Designing a minibinder for GrpE

The target is protein GrpE from Candidatus Magasanikbacteria.

Target sequence: MTEETANNDQNDIPVDKAAEYLAGWQRAQADYANLQREVTAQRIEMGKHATAEVVLSFLPVYDYFKRALAHTPPDAEQSPAIKNWFAGTAHIAQMFKMTLAQFGVEEIEVVGKPFDPHTMDAVKEEAREGIAAGTVAEEIEGGYKMGDKILKPAKVVVAGDATPSGGVAGPSPEEDTGRS

Starting binder sequence: MKREEKLKRLLKELKESFKELEEANEKYMEAVKNGEDASEKLKAWKAATARVVYNHKVILEFIKEEKEEAKQ

Predicted starting complex, target first:
Amino acid sequence: MTEETANNDQNDIPVDKAAEYLAGWQRAQADYANLQREVTAQRIEMGKHATAEVVLSFLPVYDYFKRALAHTPPDAEQSPAIKNWFAGTAHIAQMFKMTLAQFGVEEIEVVGKPFDPHTMDAVKEEAREGIAAGTVAEEIEGGYKMGDKILKPAKVVVAGDATPSGGVAGPSPEEDTGRS
Amino acid sequence: MKREEKLKRLLKELKESFKELEEANEKYMEAVKNGEDASEKLKAWKAATARVVYNHKVILEFIKEEKEEAKQ
């Protein structure tokens, strides 16, 4: 009456085969979710990188024209051709400056500040009357930041040790009492 | 064209046009200092300036478009 139908078992998926397929399907779903997260993170990071690349490409243009304007003679000595060039150059500089500001780029204020190697490169140290040693006396090239990120350090002249000027009128009748 | 490749091309165009502007500016200012006829060099300077201004505008429009897509 009852016969062994062991051959019919080949038409069924064995339990360990079904578990293997389920594990494979679960692995594929996890891999897809991980890939989606990686693609999203990559897109966000690429957007930040693109903005930074644009900013870094605009800075040399702005800095070049800013320096060119700073070296231009006073208006009274300019020929009409130089005045025309000056106006065009100032327009370009302003255009790039405004765009950099829109991207959140700020110039680093350095003159009169203590030297800070995180935001500045000292290209020269030089005694300057009236300026304490270790203070920035002059900006040679502008420094720029975007948020907390330093894009380009300023290049500065740092004041060295200076001997105070003794050019005041007549010394006091009370001479040095030995205080130091 | 992929967006990364388009940006790289636009930045390359800006870099090249800026080099041309630097050269035109130096030649114009040298001619002025030497008392030479600088009229053709001024024209070259104006043309190079227009290319830099154009490339700046195109890059800014590209970045503005990127920001709008990121806000979806």
């Amino acid at each position: 009456m009852t016969e062994e139908t062991a051959n019919n078992d080949q038409n069924d998926i064995p339990v360990d085969k079904a578990a293997e397929y389920l594990a494979g399907w679960q692995r594929a779903q996890a891999d897809y979710a991980n890939l989606q997260r990686e693609v999203t993170a990559q897109r966000i990071e690429m957007g930040k990188h693109a903005t930074a690349e644009v900013v870094l490409s605009f800075l040399p243009v702005y800095d070049y024209f800013k320096r060119a304007l700073a070296h231009t003679p006073p208006d009274a000595e300019q020929s009409p051709a130089i005045k025309n060039w000056f106006a065009g150059t100032a327009h370009i500089a302003q255009m790039f400056k405004m765009t950099l500001a829109q991207f959140g780029v700020e110039e680093i204020e350095v003159v009169g500040k203590p030297f800070d190697p995180h935001t500045m490169d000292a290209v020269k140290e030089e005694a300057r009357e009236g300026i304490a040693a270790g203070t920035v006396a002059e900006e040679i090239e502008g420094g720029y930041k975007m948020g907390d990120k330093i894009l380009k350090p300023a290049k500065v002249v740092v004041a060295g040790d200076a001997t105070p000027s003794g050019g005041v009128a007549g010394p006091s009748p009370e001479e040095d009492t030995g205080r130091s | 064209m992929k967006r990364e490749e388009k940006l790289k091309r636009l930045l390359k165009e800006l870099k090249e046009s800026f080099k041309e502007l630097e050269e035109a500016n130096e030649k114009y200012m040298e001619a002025v200092k030497n008392g030479e006829d600088a009229s053709e060099k001024l024209k070259a300077w104006k043309a190079a300036t227009a290319r830099v201004v154009y490339n700046h505008k195109v890059i800014l429009e590209f970045i503005k478009e990127e920001k709008e897509e990121a806000k979806q």

Nothing here was measured: all structures and outcomes are computational predictions.

The first trial makes the substitution I59L in the binder's second helix, and it is predicted to be deleterious. In the starting design, our first reference, Ile59 rests against the target's Val54 and Phe58. The variant cannot be placed reliably on the target. Leucine is about as large and hydrophobic as isoleucine but branches one carbon farther from the backbone, so shape probably matters here.

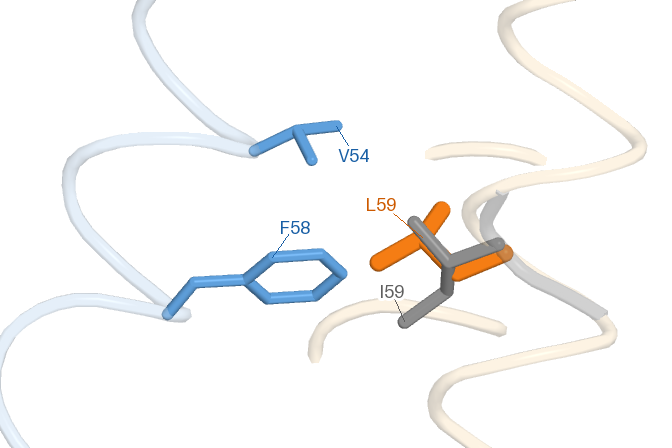
I59L overlaid on the reference pose near target Val54 and Phe58, with the old side chain in gray, the new one in orange and target residues in blue. Here and below, any dashes link polar atoms that lie close in one sampled model; the text follows the consensus of the predictions, so the two can differ.

L7K and L21Q, both in the first helix, are together predicted to diminish binding. The binder's Leu7 covers target Ala50, and its Leu21 meets target Phe65. No dependable arrangement emerges with the new side chains. Both substitutions put a polar group where a nonpolar one met the target, a plausible cost in either place, and the reference stays.

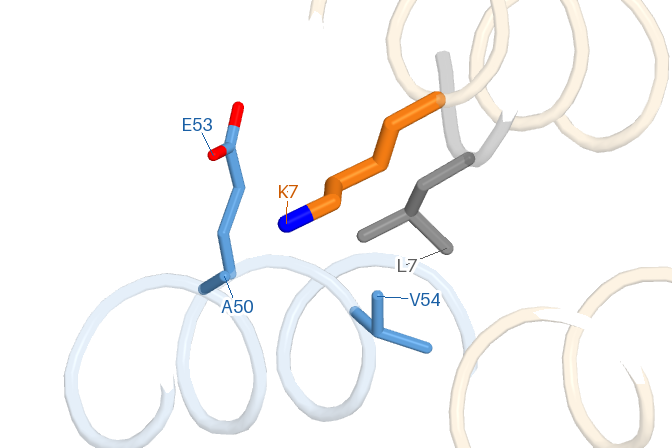
L7K beside target Ala50, Glu53 and Val54.

Next comes F18T, which is computed to be unfavorable. The binder's Phe18 spreads across the target's Pro60, Val61 and Tyr64, and with threonine the binding mode becomes uncertain. A short, partly polar side chain presumably cannot cover this hydrophobic patch, and it also suits a helix less well.

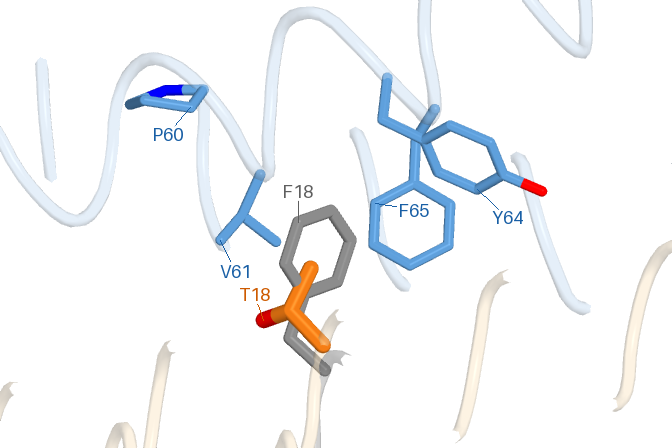
F18T with target Pro60, Val61, Tyr64 and Phe65.

The pairing of K46Q and K67L in the second helix is predicted to be beneficial. The binder's Lys46 only grazes target Asn84, and Lys67 has no lasting partner on the target. Neither Gln46 nor Leu67 makes a stable contact, so the contacts do not explain the gain. Both substitutions are carried forward in the new reference.

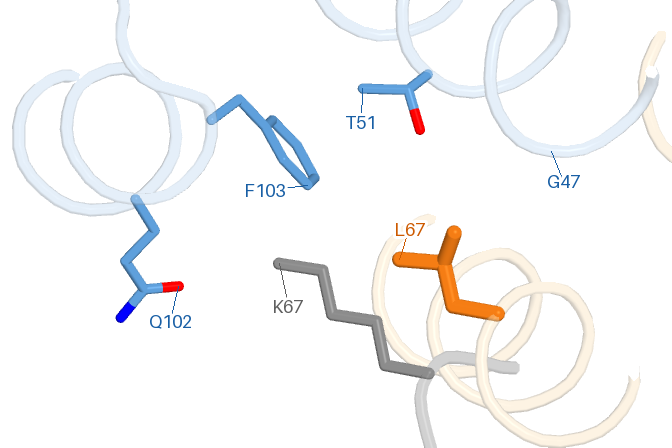
K67L in the vicinity of target Gly47, Thr51, Gln102 and Phe103.

L7E with E22R is predicted to diminish binding sharply. In the reference, Leu7 lies on the target's Ala50 and Glu22 on its Tyr64, whereas the variant has no trustworthy placement. Glutamate at position 7 would bring a charge to a nonpolar contact, close to the target's own Glu53, while arginine reverses the charge at 22. Either could be responsible.

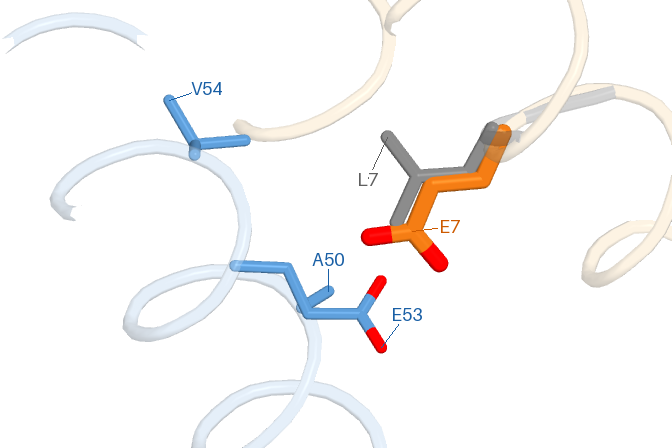
L7E overlaid on the reference pose, with target Ala50, Glu53 and Val54.

Combining H56A and A70V is computed to be strongly unfavorable. The binder's His56 nestles among target Phe58, Met95, Phe96 and Thr99 and hydrogen bonds to the threonine, while Ala70 touches target Ile44. The modelled complex becomes unreliable. Alanine can neither fill the ring's space nor form its hydrogen bond, which makes H56A the likelier cause, though it is not tested alone.

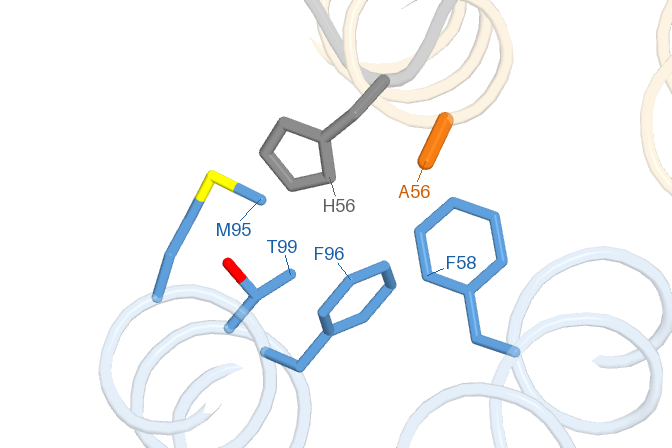
H56A among target Phe58, Met95, Phe96 and Thr99.

For the neighboring substitutions L21T and E22D, the predicted effect is highly deleterious. The binder's Leu21 and Glu22 lie against the target's Phe65 and Tyr64, respectively, and without them no clear binding geometry is found. Aspartate keeps the charge of glutamate, but both replacements are shorter and poorer helix formers. They may fall short of the aromatic rings, loosen the helix, or both.

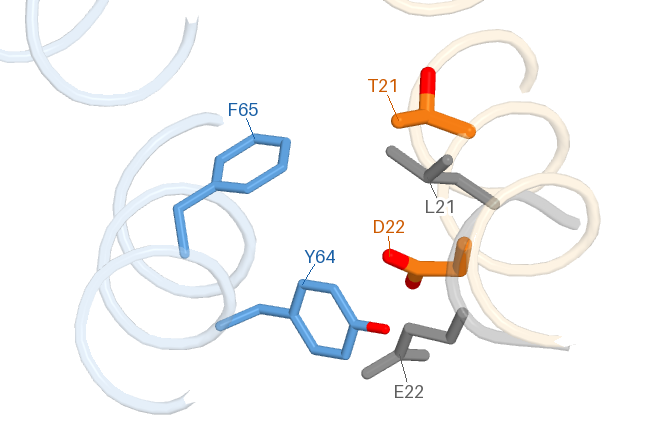
E22D and L21T facing target Tyr64 and Phe65.

F18M together with I59L is predicted to diminish binding greatly. The pair alters both helices, at Phe18 over the target's Pro60, Val61 and Tyr64, and at Ile59 against its Val54 and Phe58. Where this variant would sit is unclear. I59L was already unfavorable alone, and flexible methionine may add to the cost by replacing a rigid ring.

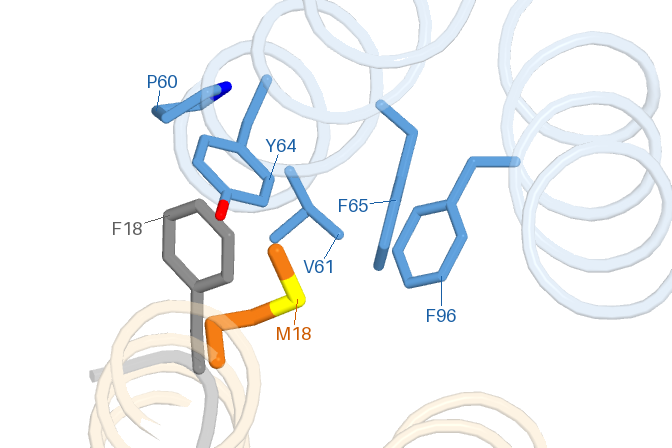
F18M overlaid on the reference pose, with target Pro60, Val61, Tyr64, Phe65 and Phe96.

At the same two positions, F18V and I59V are computed to be very unfavorable. Again there is no reliable complex from which to read new contacts. Valine is hydrophobic but smaller than either original residue, so it could leave gaps both over target Val61 and beside target Phe58. The reference keeps Phe18 and Ile59.

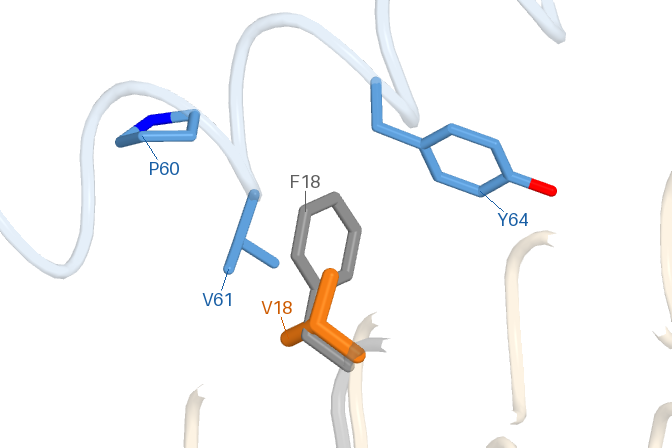
F18V near target Pro60, Val61 and Tyr64.

The single substitution I63T is predicted to be deleterious. The binder's Ile63 reaches the target's Ala50, Val54 and Phe103, but Thr63 retains only the contact with Phe103. Threonine branches like isoleucine yet is smaller and more polar, so the lost hydrophobic coverage is a likely explanation.

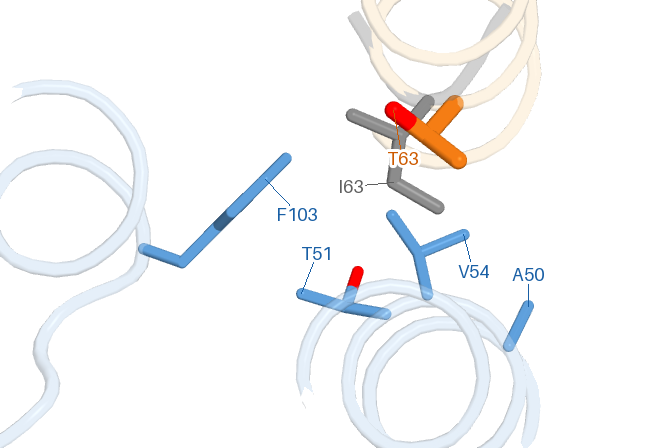
I63T with target Ala50, Thr51, Val54 and Phe103.

N25H, in the first helix, is predicted to boost binding. The binder's Asn25 hydrogen bonds to target Tyr64 and Trp85 and leans on the latter. His25 gives up Trp85, keeps the bond to Tyr64 and also lays its ring against that tyrosine.

The binder shifts as well. Its Leu21 gains target Tyr64, and its Leu42 gains target Ala81. Binder Tyr28 moves onto target Ile82, losing its hydrogen bond to the Ala81 backbone, and both it and binder Met29 leave target Trp85. Closer packing around Tyr64 may outweigh these losses. His25 becomes part of the reference.

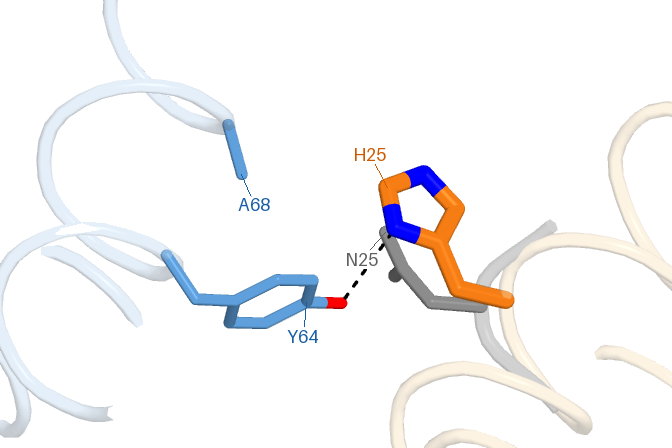
N25H near target Tyr64 and Ala68, with the earlier binder overlaid on the new pose.

Applied together, L11K, L42I, K43Y and K64R are predicted to be severely deleterious. The binder's Leu11 sits on target Glu53 and Val54, whereas Lys11 merely brushes Glu53 and Ser57. Binder Arg64 loses the salt bridge that Lys64 made with target Glu38. Contacts from binder Leu7 to target Val54 and from binder His56 to target Thr99 also fall away.

In return, binder Ile42 adds target Ile82 to the existing Ala81 contact, and binder Tyr43 finds target Tyr21, where Lys43 had no regular partner. These peripheral gains apparently cannot offset the losses, though no single substitution can be blamed.

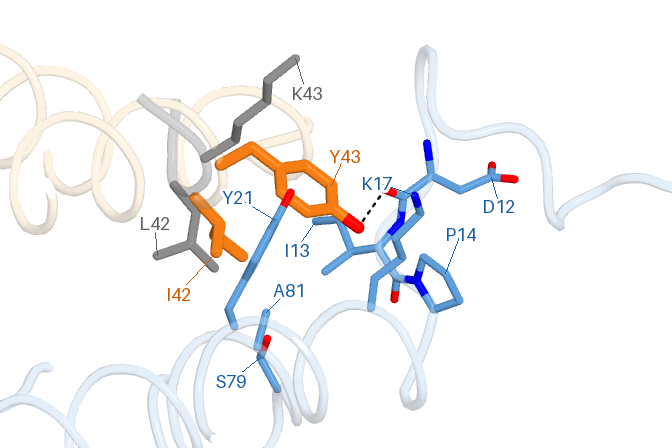
L42I and K43Y with nearby target residues, including Tyr21, Ser79 and Ala81.

The combination of E4M, F18L, H56Y and I63Y is computed to be favorable. The binder's Glu4 had no persistent contact, while Met4 lies on target Met46 and Ala50. Leu18 covers the same Pro60, Val61 and Tyr64 patch as Phe18 did, so an aromatic ring is not essential there. Tyr56 keeps the histidine's contacts with target Phe58 and Phe96 and its hydrogen bond to Thr99, and trades Tyr32 for Met95. Tyr63 retains target Val54 and Phe103 and gives up Met46 for Thr51, with which it both packs and hydrogen bonds.

The binder settles differently, bringing its Leu14 onto target Val61, its His25 onto target Ala68 and its Glu22 into a salt bridge with target Arg67. Binder Tyr28 and Leu42 slip away from target Ile82 and Ala81, respectively. Tyrosine plausibly suits positions 56 and 63 because each offers a hydrophobic surface beside a threonine hydroxyl. The credit belongs to the group, however, and all four substitutions enter the reference.

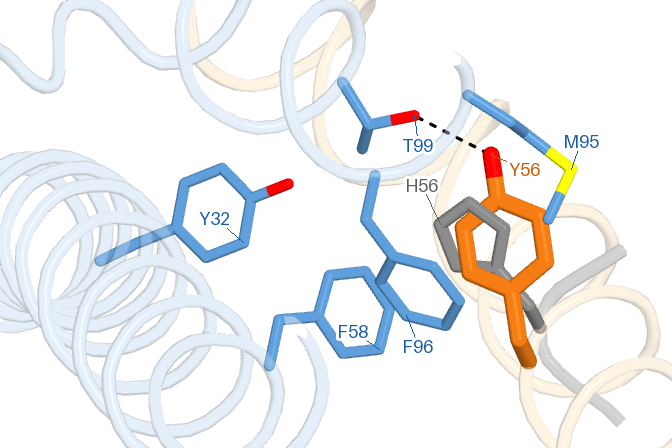
H56Y among target Tyr32, Phe58, Met95, Phe96 and Thr99.

With L18A and L42A, binding is predicted to diminish. Where the binder's Leu18 spanned target Pro60, Val61 and Tyr64, Ala18 hardly reaches Val61. Ala42 still touches target Ile82, as Leu42 did. Binder Tyr28 and Met29 pick up target Pro73, and Tyr28 hydrogen bonds to target Asp75, but binder Val53 and Leu60 lose target Met95 and Phe58. The uncovered patch at position 18 is the likelier cause, in keeping with the earlier threonine and valine variants.

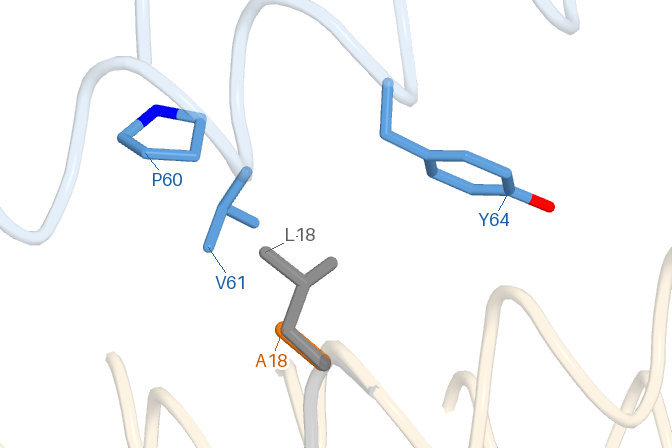
L18A opposite target Pro60, Val61 and Tyr64.

L21Y, Y28W, I59W and Y63S are jointly computed to be highly unfavorable. In the reference, Leu21 meets the target's Tyr64 and Phe65, Tyr28 skims its Ile82, Ile59 fits against its Val54 and Phe58, and Tyr63 spans its Thr51, Val54 and Phe103. The variant's position on the target is unresolved. Large rings may crowd positions 21 and 59, while serine would leave most of the space at 63 empty.

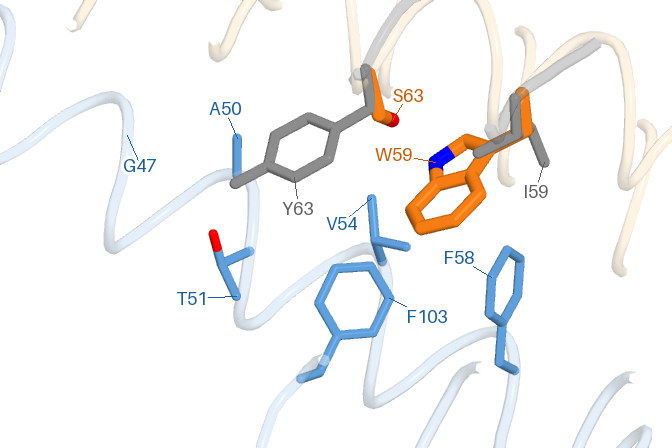
I59W and Y63S overlaid on the reference pose, with target residues including Thr51, Val54, Phe58 and Phe103.

The charge reversal K6E is predicted to be neutral. Neither lysine nor glutamate at this binder position holds a contact with the target, which probably explains the indifference. Binder Met29 gains a distant contact with target Pro73 to no clear effect, and the reference retains Lys6.

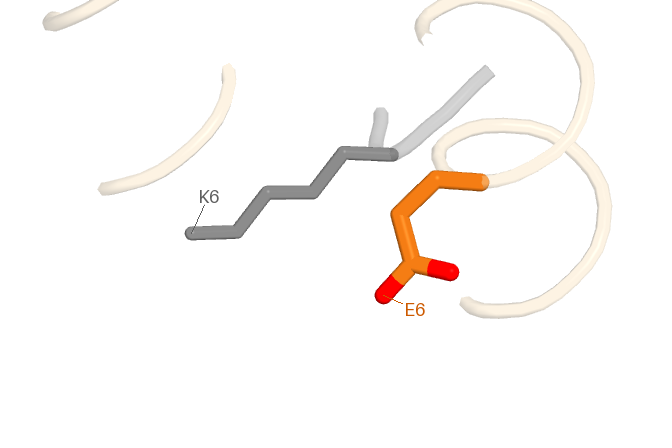
K6E, with no target residue near enough to be drawn.

L14Y, Q46D, Y56K and A70L together are predicted to diminish binding drastically. The binder's Leu14 lies along target Ser57, Phe58 and Val61, Gln46 rests on target Trp85, and Tyr56 fills the pocket by target Phe96 and Thr99. Ala70 has no consistent partner. No convincing complex is obtained. Burying a lysine charge at 56 is a plausible culprit, but so are extra bulk at 14 and a short acidic side chain at 46.

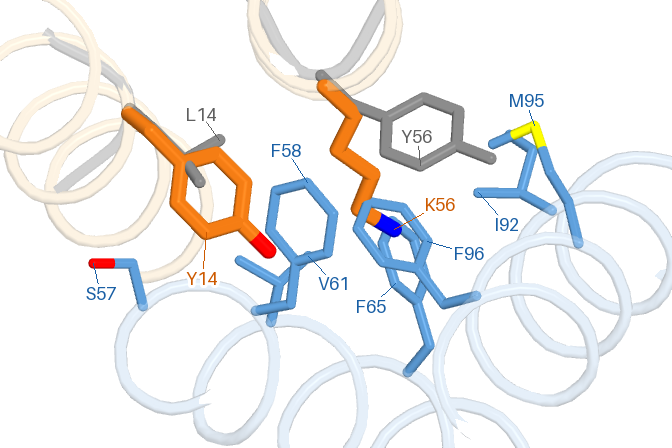
Y56K and L14Y overlaid on the reference pose, with target residues including Ser57, Phe58, Val61, Met95 and Phe96.

The set L11Y, L18M, L21F and Y63M is predicted to be strongly deleterious. The three binder leucines form a stripe along the target, from Glu53 and Val54 to Tyr64 and Phe65, and binder Tyr63 hydrogen bonds to target Thr51. The variant cannot be positioned with any certainty. Its side chains remain largely hydrophobic, which again suggests that shape matters, and methionine at 63 cannot replace the tyrosine's hydroxyl.

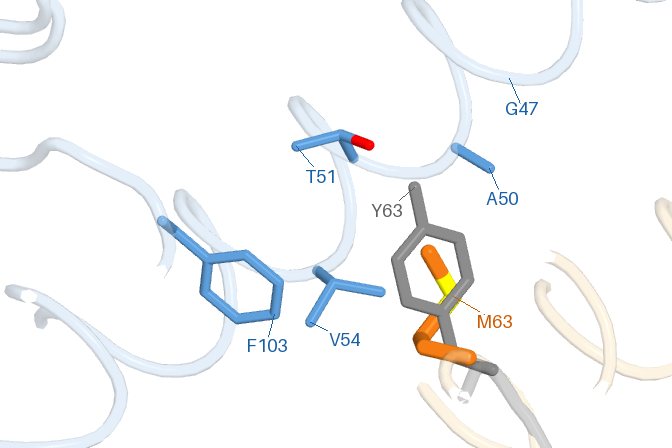
Y63M overlaid on the reference pose, with target residues including Ala50, Thr51, Val54 and Phe103.

The best design overall carries E4M, F18L, N25H, K46Q, H56Y, I63Y and K67L. Its interface is modelled with confidence, and it is predicted to bind far better than the starting design.

Final binder sequence: MKRMEKLKRLLKELKESLKELEEAHEKYMEAVKNGEDASEKLKAWQAATARVVYNYKVILEFYKEELEEAKQ

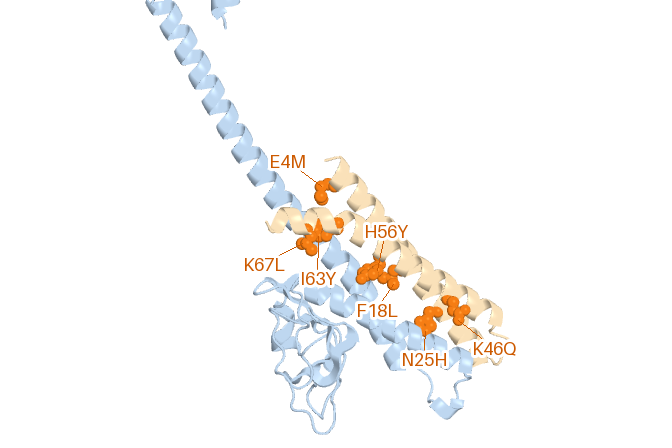
The final complex, with the target in pale blue, the binder in pale orange and side chains that differ from the start as orange spheres.

Against GrpE, the predictions favor a closely fitted hydrophobic stripe on the binder's first helix. Met4 and leucines at 7, 11, 14, 18 and 21 follow the target from Met46 to Phe65, with position 18 needing enough bulk to span Pro60, Val61 and Tyr64. Beyond them, binder Glu22 pairs with target Arg67, and binder His25 offers target Tyr64 both a ring and a hydrogen bond.

On the second helix, the favored arrangement has isoleucine at 59 against target Val54 and Phe58, flanked by tyrosines at 56 and 63 that cover hydrophobic surface and hydrogen bond to target Thr99 and Thr51. Binder Trp45, Thr49, Val53 and Leu60 extend the interface from target Trp85 to Phe103, though they were never varied.

The predictions disfavor charged or small side chains at these hydrophobic contacts, large aromatics in place of the leucines at 11, 14 and 21, and even leucine at 59. Much of that evidence comes from grouped substitutions, so it is firmest at 18, 59 and 63, which were changed alone. Position 6, away from the target, appears to accept either charge.